Scientist: A phenylalanine on a target loop sits among residues from both chains of our antibody Fv. The target is a bacterial polymerase nucleotidyl transferase domain-containing protein.

Its sequence is: MGLPAFNADGDLPPGVYLVTLADALARFGRGSAQRQVVAGRLARIHGLAASTGRLARFVVFGSFVTAKPDPRDVDVVLLMDDGFDVTATADDVAAVFDHAEADARLGASVFWATRSGAFGGEQAMIEYWQTRRDGRLRGILEIVPEQS

The starting Fv is: VH: QVQLVQSGAEVKKPGASVKVSCKASGYTSNFFVFSWVRQAPGQGIEWMGWIYYNLGKANYAQKVQGRVTMTTDRSTSTAYMDLRSLRSDDTAVYYCARISVFQGLWPTDDGGAGVWGQGTTVTVSS VL: DVVMTQSPLSLPVTLGQPASISCRSSQSQPPGNSYIYLNWFQQRPGQSPRRLIYKISNRASGVPDRFSGSGSGTDFTLKISRVEAEDVGFYYCMQRTQDSMTFGGGTKVEIK

Here is the predicted structure of the unmutated complex.
């Protein structure tokens, strides 16, 4: 099942779309050299977060998941299982969970919380990122594991 | 650095309403909630509710449910707490606090109420 | 609803001696989860609360290392290793959930 076409604003229609990493990269990681670079950053961030064994939800938003020709960065929201301790992670993994380090070292804008830290519940926190600065809604992606 | 500046003291009669403001400045991210608490003279801290700064979604403590409305104005970076049908036991200092929704975003903002307003004294007397 | 019980309510201390304040939560929501968002605050006379400890044991920026937090399950402790005159005031624990914040009743620390 493919993702829907972009609407007139160059966004996905409103919704949280469940996709595998491979499908997200196939749809959004092509079309320019810059998109290939940003796709590599997305794959790296996902791999580092997943390596903790505590990654619960992984959401991609922002210009990478739009029709914009050359997005500069990848934007992600992570929900980690409760009990996740970033201080117990290796330096390269820990950089994912420090917004400034993720920006400087990994070319990513990373926001994260634990599941119990999600004010108003996880769904409300995730759906928050559908809201553009002008208040209109847009579609975003949630990366789910591949079927085994 | 985020700073929270609240509106000035208010003297009200029973049955009136009060609207306390809390203006955030010095911070560029909108990814937090305003939390409102109050402290009656000589008493502990009582939570009243929270509101998402940029969504307007709020949740209220059961004790004040039905009498309180929390709102935000993004154009002025201000949150408001409106308490209606005031009673003498609503006399308190009212505080706003900021709670980060996400971790790691601000090095000094670690997912709790680390930034507080200066407080607003509300006195309800006949 | 969560109830946070602090003890003692009043804690007279001698300068330079240790102090310990206990906080007990009536429940965790979800189980094992409430202690992640367990905070300690200091309120000096006439001032707003100031966060000392977040997530049970982490000192907030600018907080002296004589303050420490510990605990698990439903039982948590704030310790001051050597009380100083500036430590006079009220201390509160707070547990945060997805929907609410609940403060303990407070502990008054005073120099005897």
């Amino acid at each position: 099942m493919g993702l829907p076409a972009f609407n007139a604003d160059g966004d996905l229609p409103p919704g949280v779309y469940l996709v595998t990493l491979a499908d997200a990269l196939a749809r959004f990681g092509r079309g320019s050299a810059q998109r290939q670079v940003v796709a590599g950053r997305l794959a790296r961030i996902h791999g580092l977060a997943a390596s903790t064994g505590r990654l619960a939800r992984f959401v991609v938003f922002g210009s990478f998941v739009t029709a914009k020709p050359d997005p500069r960065d990848v934007d992600v929201v992570l929900l980690m299982d409760d009990g996740f301790d970033v201080t117990a992670t290796a330096d390269d993994v820990a950089a994912v969970f420090d917004h400034a380090e993720a920006d400087a070292r990994l070319g990513a804008s990373v926001f994260w919380a634990t599941r119990s830290g999600a004010f108003g519940g996880e769904q409300a926190m995730i759906e928050y990122w559908q809201t553009r600065r002008d208040g209109r809604l847009r579609g975003i992606l949630e990366i789910v594991p591949e079927q085994s | 650095q985020v700073q929270l500046v609240q509106s000035g003291a208010e003297v009200k009669k029973p049955g009136a309403s009060v609207k306390v403001s809390c203006k955030a400045s010095g911070y560029t991210s909108n990814f937090f909630v305003f939390s409102w608490v109050r402290q009656a003279p000589g008493q502990g801290i009582e939570w009243m509710g929270w509101i998402y700064y940029n969504l307007g979604k709020a949740n209220y403590a059961q004790k004040v449910q039905g009498r309180v409305t929390m709102t935000t104005d993004r154009s002025t970076s201000t949150a408001y707490m409106d308490l209606r049908s005031l009673r003498s036991d609503d006399t308190a200092v009212y505080y706003c606090a900021r709670i980060s929704v996400f971790q790691g975003l601000w090095p000094t903002d670690d997912g709790g109420a680390g930034v507080w307003g200066q407080g607003t004294t509300v006195t309800v007397s006949s | 609803d969560v109830v946070m019980t602090q003890s003692p309510l009043s804690l007279p201390v001698t300068l330079g001696q240790p102090a310990s304040i206990s906080c007990r939560s009536s429940q965790s929501q979800p189980p094992g989860n409430s202690y992640i968002y367990l905070n300690w605050f200091q309120q000096r006379p006439g001032q707003s609360p100031r966060r000392l400890i977040y997530k049970i044991s982490n000192r907030a920026s600018g907080v002296p290392d004589r303050f420490s937090g510990s605990g698990s399950g439903t039982d948590f402790t704030l310790k001051i290793s050597r009380v100083e005159a500036e430590d006079v005031g009220f201390y509160y624990c707070m547990q945060r959930t997805q929907d609410s914040m609940t403060f303990g009743g407070g502990t008054k620390v005073e120099i005897k």

Colleague: That residue is F119, numbering sequentially along each chain. Heavy-chain V33, W50, Y52 and I99 and light-chain R96 surround it, while heavy-chain F102 rests on a hydrophobic patch of target F111, W112, M125 and W129. All structures and outcomes here are computed predictions, untested by experiment.

Scientist: Do heavy-chain F31K and F102P make this a better binder?

Colleague: No, a far worse one is predicted. Both phenylalanines originally touch target F111 and W129, and a charge and a proline are probably poor substitutes there. The variant cannot be placed reliably, so its contacts are unknown.

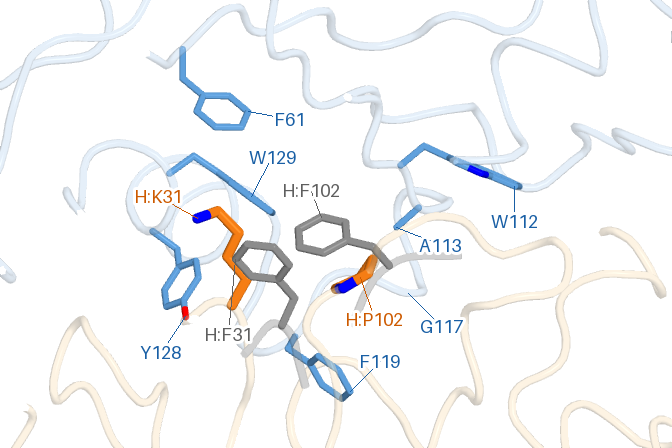
Heavy-chain F31K and F102P near target W112, F119 and W129, with old side chains gray, new ones orange and target residues blue. Only one of the repeated predictions is pictured each time, with dashes for its possible hydrogen bonds; the discussion ignores those that don't recur across predictions.

Scientist: Does the variant with heavy-chain V33A and F102R gain or lose affinity?

Colleague: It loses much of its predicted affinity. Alanine still touches target F119, but arginine makes no lasting contact, and the pose shifts. A charge probably suits the hydrophobic patch poorly, though either mutation could contribute.

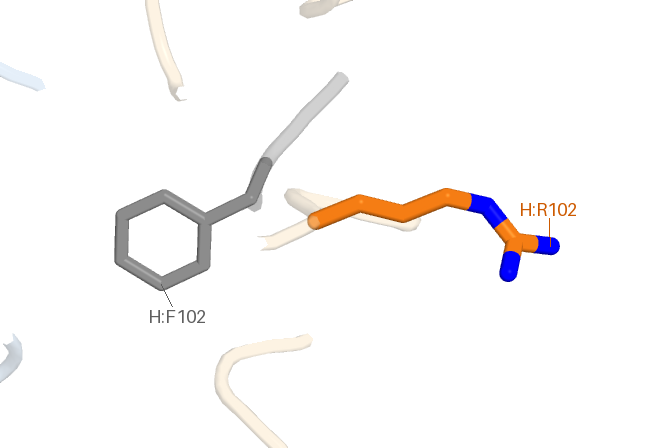
Heavy-chain F102R, with the old binder laid onto the new pose and no target residue close enough to draw.

Scientist: Gain, loss or no change from heavy-chain S29A with light-chain Y35N?

Colleague: A predicted gain, making this the best design so far. Neither residue at heavy-chain 29 holds a contact, nor does the old tyrosine. The new asparagine in CDR-L1 hydrogen-bonds to the backbone of target D82 and F84 and touches T114, while light-chain S34 gains a backbone bond to D82. A short polar side chain seems to fit this loop, although the two mutations are not separated.

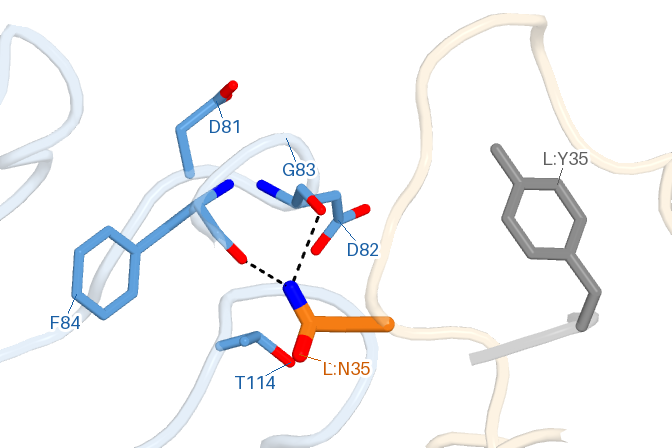
Light-chain Y35N beside target D82, F84 and T114, with the old binder laid onto the new pose.

Scientist: Carrying both forward, how does affinity change with light-chain R96F?

Colleague: Predicted affinity falls. This CDR-L3 arginine lies against target G117 and F119 and hydrogen-bonds to the G117 backbone. Phenylalanine keeps only the F119 contact, suggesting that the position needs a hydrogen-bond donor as well as bulk.

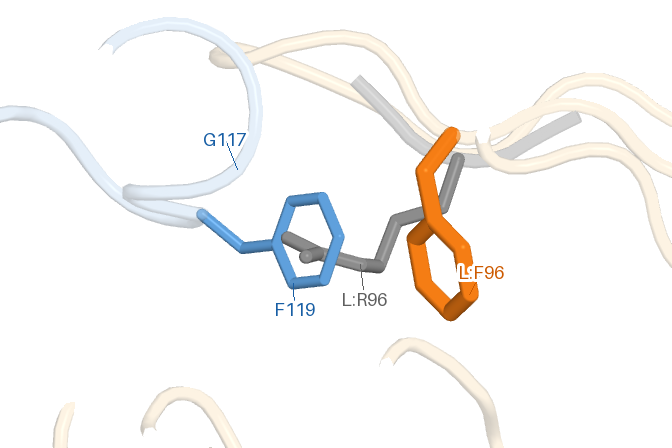
Light-chain R96F beside target G117 and F119.

Scientist: Does heavy-chain F102L improve the binder?

Colleague: No, it is predicted to be worse. In the best design so far, this CDR-H3 ring reaches target V77, F111, W112, M125, Y128 and W129. Leucine reaches only F111 and W129, so being hydrophobic is apparently not enough to cover the patch.

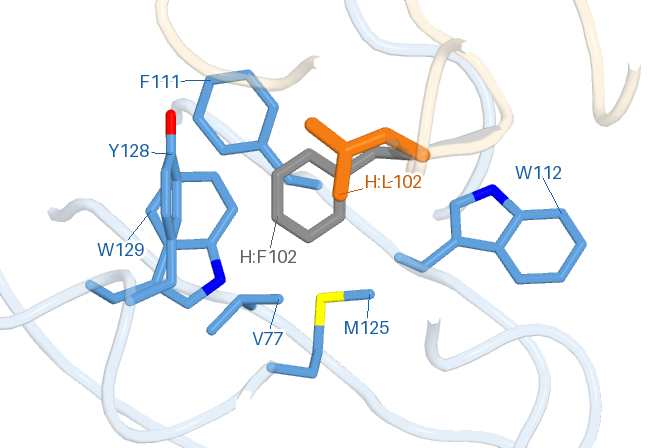
Heavy-chain F102L among target F111, W112, M125 and W129.

Scientist: Is affinity gained or lost with heavy-chain Y52L and light-chain S34F?

Colleague: Neither; predicted affinity is about the same, and the pair is not kept. Leucine stays against target F119 but gives up tyrosine's bonds to the F119 and G120 backbone and its contact with Y128. Light-chain 34 bonds to target D82 through its backbone, which phenylalanine also does.

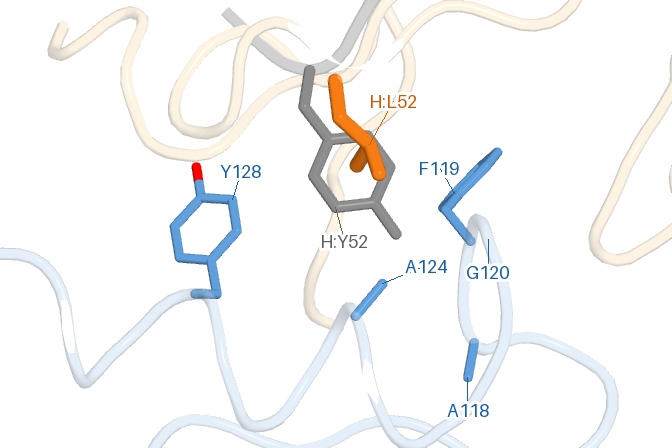
Heavy-chain Y52L beside target F119, G120 and Y128.

Scientist: Gain, loss or no change from light-chain S34T?

Colleague: Essentially no change is predicted, so serine stays. Threonine retains the backbone bond to target D82 and adds a bond to the F84 backbone. An extra hydrogen bond need not help, perhaps because it replaces one with water.

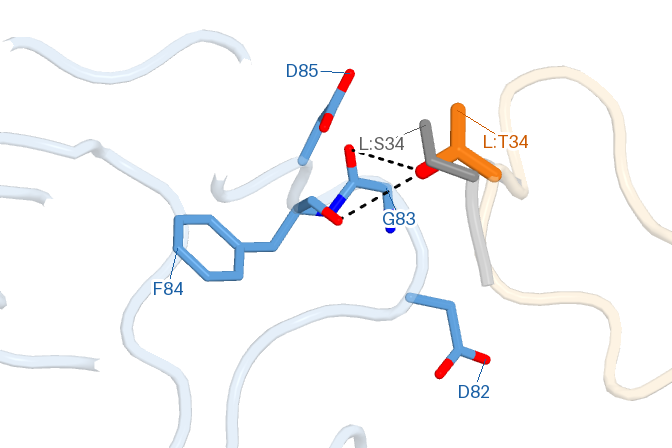
Light-chain S34T beside target D82, G83 and F84.

Scientist: What happens to affinity with light-chain N33H and Q98I?

Colleague: Predicted affinity falls. Histidine adds hydrogen bonds to target D82 and S116. Isoleucine keeps the backbone bond to target G120, but loses glutamine's bond to the R115 backbone and its contacts with S116, A118 and G121. Those losses may outweigh the additions.

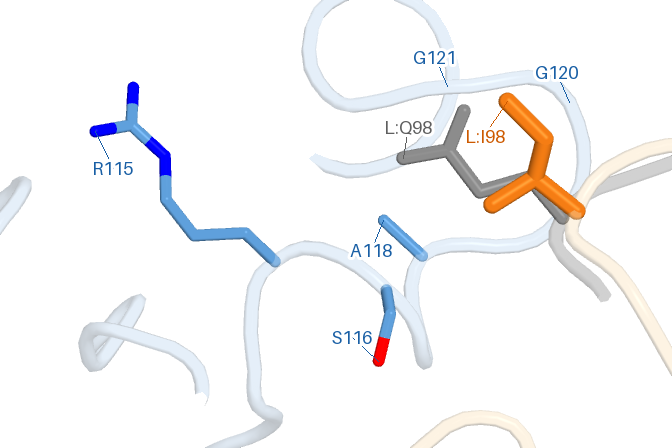
Light-chain Q98I beside target R115, S116 and G120.

Scientist: Do heavy-chain Y52K and F102Y make a better binder?

Colleague: No, a far worse one is predicted. The original residues cover target F119 and the hydrophobic patch, where a charge or an added hydroxyl could be costly to bury. Without a trustworthy pose, contacts cannot settle the cause.

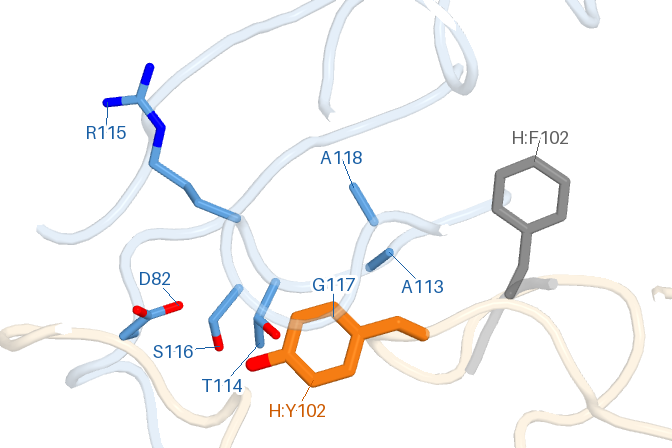
Heavy-chain F102Y, with the variant laid onto the earlier pose and target T114, R115 and S116 drawn.

Scientist: Does the variant with heavy-chain G104D and light-chain S34L gain or lose affinity?

Colleague: It loses heavily in predicted affinity. Glycine's backbone bond to target H99 disappears, and aspartate only grazes F97 and W112. Leucine loses serine's backbone bond to target D82. Since light-chain 34 accepts phenylalanine and threonine, I suspect the glycine replacement, but it is not isolated.

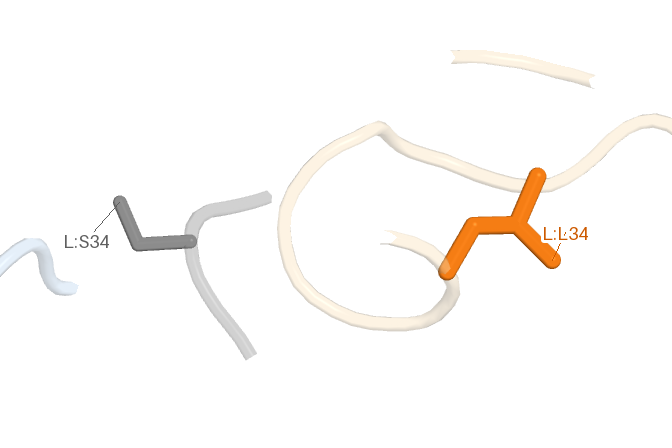
Light-chain S34L, with the old binder laid onto the new pose and no target residue within drawing range.

Scientist: Gain, loss or no change from heavy-chain Y52W and F102H?

Colleague: A predicted loss. Tryptophan lies against target F119, G120 and Y128 without tyrosine's hydrogen bonds. Histidine retains only target F111, plausibly because its ring is too small and polar for the patch, though both mutations may matter.

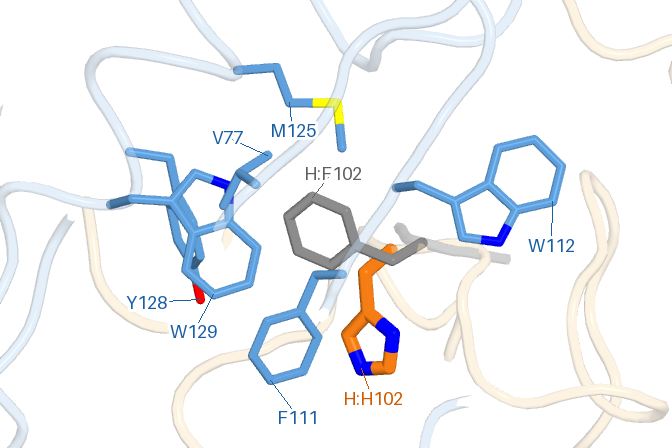
Heavy-chain F102H among target F111, W112, M125 and W129.

Scientist: Describe the change in affinity from heavy-chain N54Y and Q103E.

Colleague: Predicted affinity rises, and both join the best design so far. Tyrosine touches target Y128 as asparagine does, and glutamate preserves glutamine's packing and backbone-mediated bonds with target W112. Elsewhere, light-chain S34 picks up target G83 and heavy-chain F102 loses target V77. A ring might cover Y128 better, but these contacts do not clearly explain the gain.

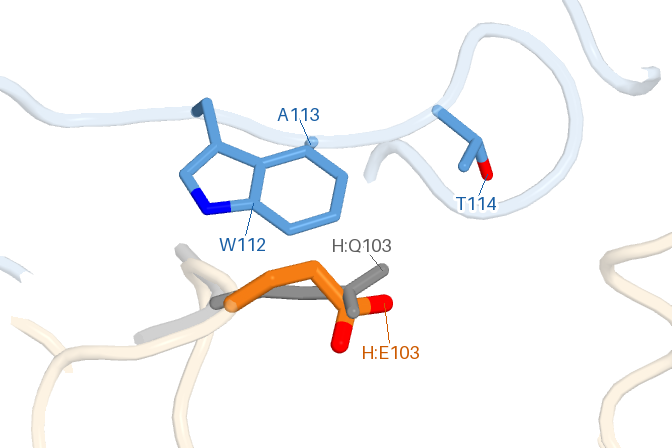
Heavy-chain Q103E beside target W112, A113 and T114.

Scientist: Do heavy-chain L55I and light-chain Q98T improve on that?

Colleague: No, the predicted binding is weaker. Isoleucine keeps target Y128 and adds T131. Threonine stays against the target loop but lacks glutamine's bond to the R115 backbone. Both variants replacing this glutamine lose that bond, hinting that its reach matters, though each carries another mutation.

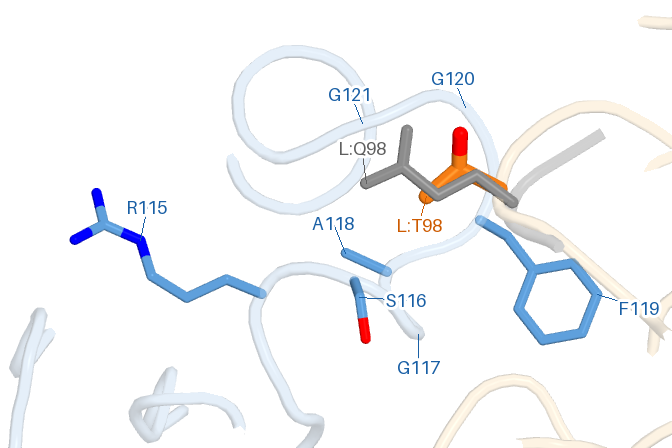
Light-chain Q98T beside target R115, S116 and A118.

Scientist: Is affinity gained or lost with heavy-chain F31G and Y52F?

Colleague: It is lost, by prediction. Glycine trades ring contacts with target F111, Y128 and W129 for a backbone bond to Y128. The new phenylalanine keeps target F119 and reaches A124, but loses the bond to G120. Reduced aromatic coverage is a plausible cause.

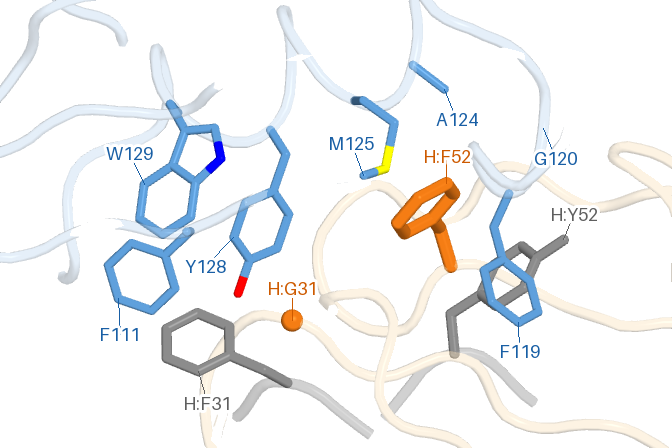
Heavy-chain F31G and Y52F near target F111, F119, Y128 and W129.

Scientist: Gain, loss or no change from heavy-chain F31I and S100V?

Colleague: A large predicted loss. Isoleucine holds none of phenylalanine's contacts with the target aromatics, and valine loses serine's faint touch on target F119. Branched side chains may fit these loops poorly, but their separate effects are unknown.

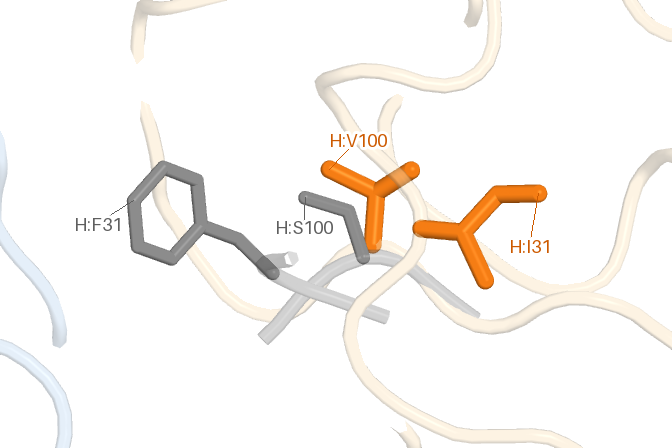
Heavy-chain F31I and S100V, with the old binder laid onto the new pose and no target residue near enough to show.

Scientist: How does affinity change with heavy-chain Y52L alone?

Colleague: Predicted affinity rises, and leucine is carried forward. It keeps target F119 while dropping tyrosine's contact and hydrogen bond with G120, so the contacts do not explain the gain. The earlier, neutral variant with this leucine also has light-chain S34F and lacks heavy-chain N54Y and Q103E, so context seems to matter.

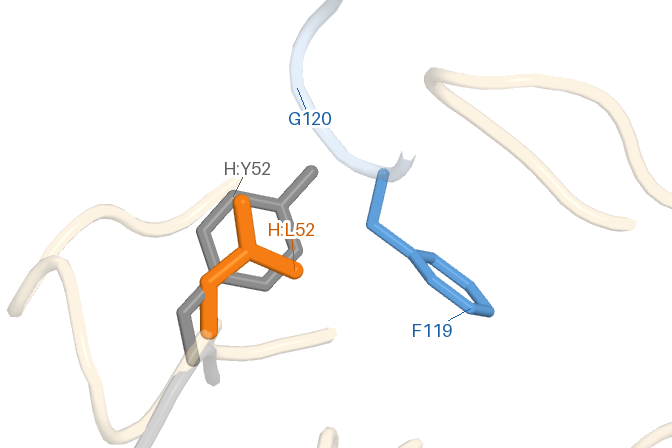
Heavy-chain Y52L beside target F119 and G120.

Scientist: Do heavy-chain Y54F and light-chain R96S make a better binder?

Colleague: No, a far worse one is predicted. Phenylalanine still meets target Y128, but serine loses arginine's hold on target G117 and F119. Light-chain N33 and S34 also let go of target D82. This fits the earlier loss from replacing the arginine alone, without clearing the heavy-chain mutation.

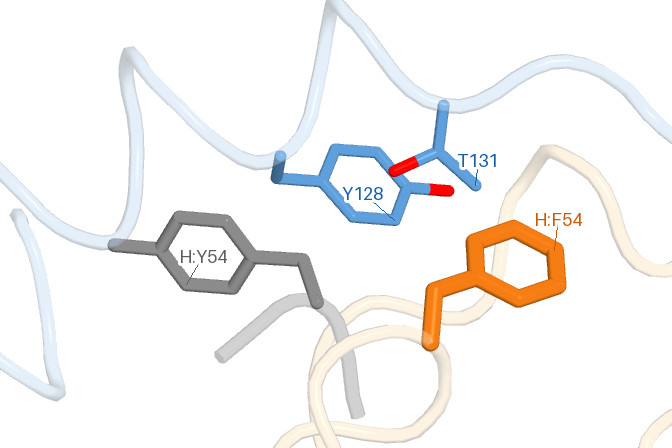
Heavy-chain Y54F near target Y128 and T131, with the old binder laid onto the new pose.

Scientist: Which design is best overall?

Colleague: The one with heavy-chain S29A, Y52L, N54Y and Q103E and light-chain Y35N. It is predicted to bind far better than the start, with a confidently modelled interface.

Its sequence is: VH: QVQLVQSGAEVKKPGASVKVSCKASGYTANFFVFSWVRQAPGQGIEWMGWILYYLGKANYAQKVQGRVTMTTDRSTSTAYMDLRSLRSDDTAVYYCARISVFEGLWPTDDGGAGVWGQGTTVTVSS VL: DVVMTQSPLSLPVTLGQPASISCRSSQSQPPGNSNIYLNWFQQRPGQSPRRLIYKISNRASGVPDRFSGSGSGTDFTLKISRVEAEDVGFYYCMQRTQDSMTFGGGTKVEIK

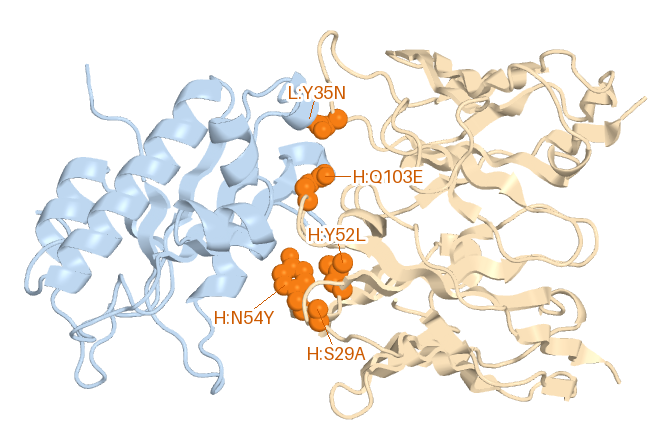
The final complex, with the target pale blue, the binder pale orange and side chains that differ from the start as orange spheres.

Scientist: What does this target want from a binder?

Colleague: The predictions favor phenylalanines at heavy-chain 31 and 102 against target F111 and W129. Every variant replacing either fares worse, though only 102 is changed alone. Around target F119 they favor hydrophobic side chains, including leucine at heavy-chain 52. Heavy-chain Y54 and E103, beside target Y128 and W112, are favored as a pair.

On the light chain, they favor polar side chains that reach the target's backbone: N35 to target D82 and F84, R96 to G117, and Q98 to R115. The evidence is most direct for the arginine.

They argue against shortening light-chain R96 or Q98 or making them nonpolar. More tentatively, they disfavor positive charges at heavy-chain 31, 52 and 102, and aspartate in place of heavy-chain G104, whose backbone meets target H99.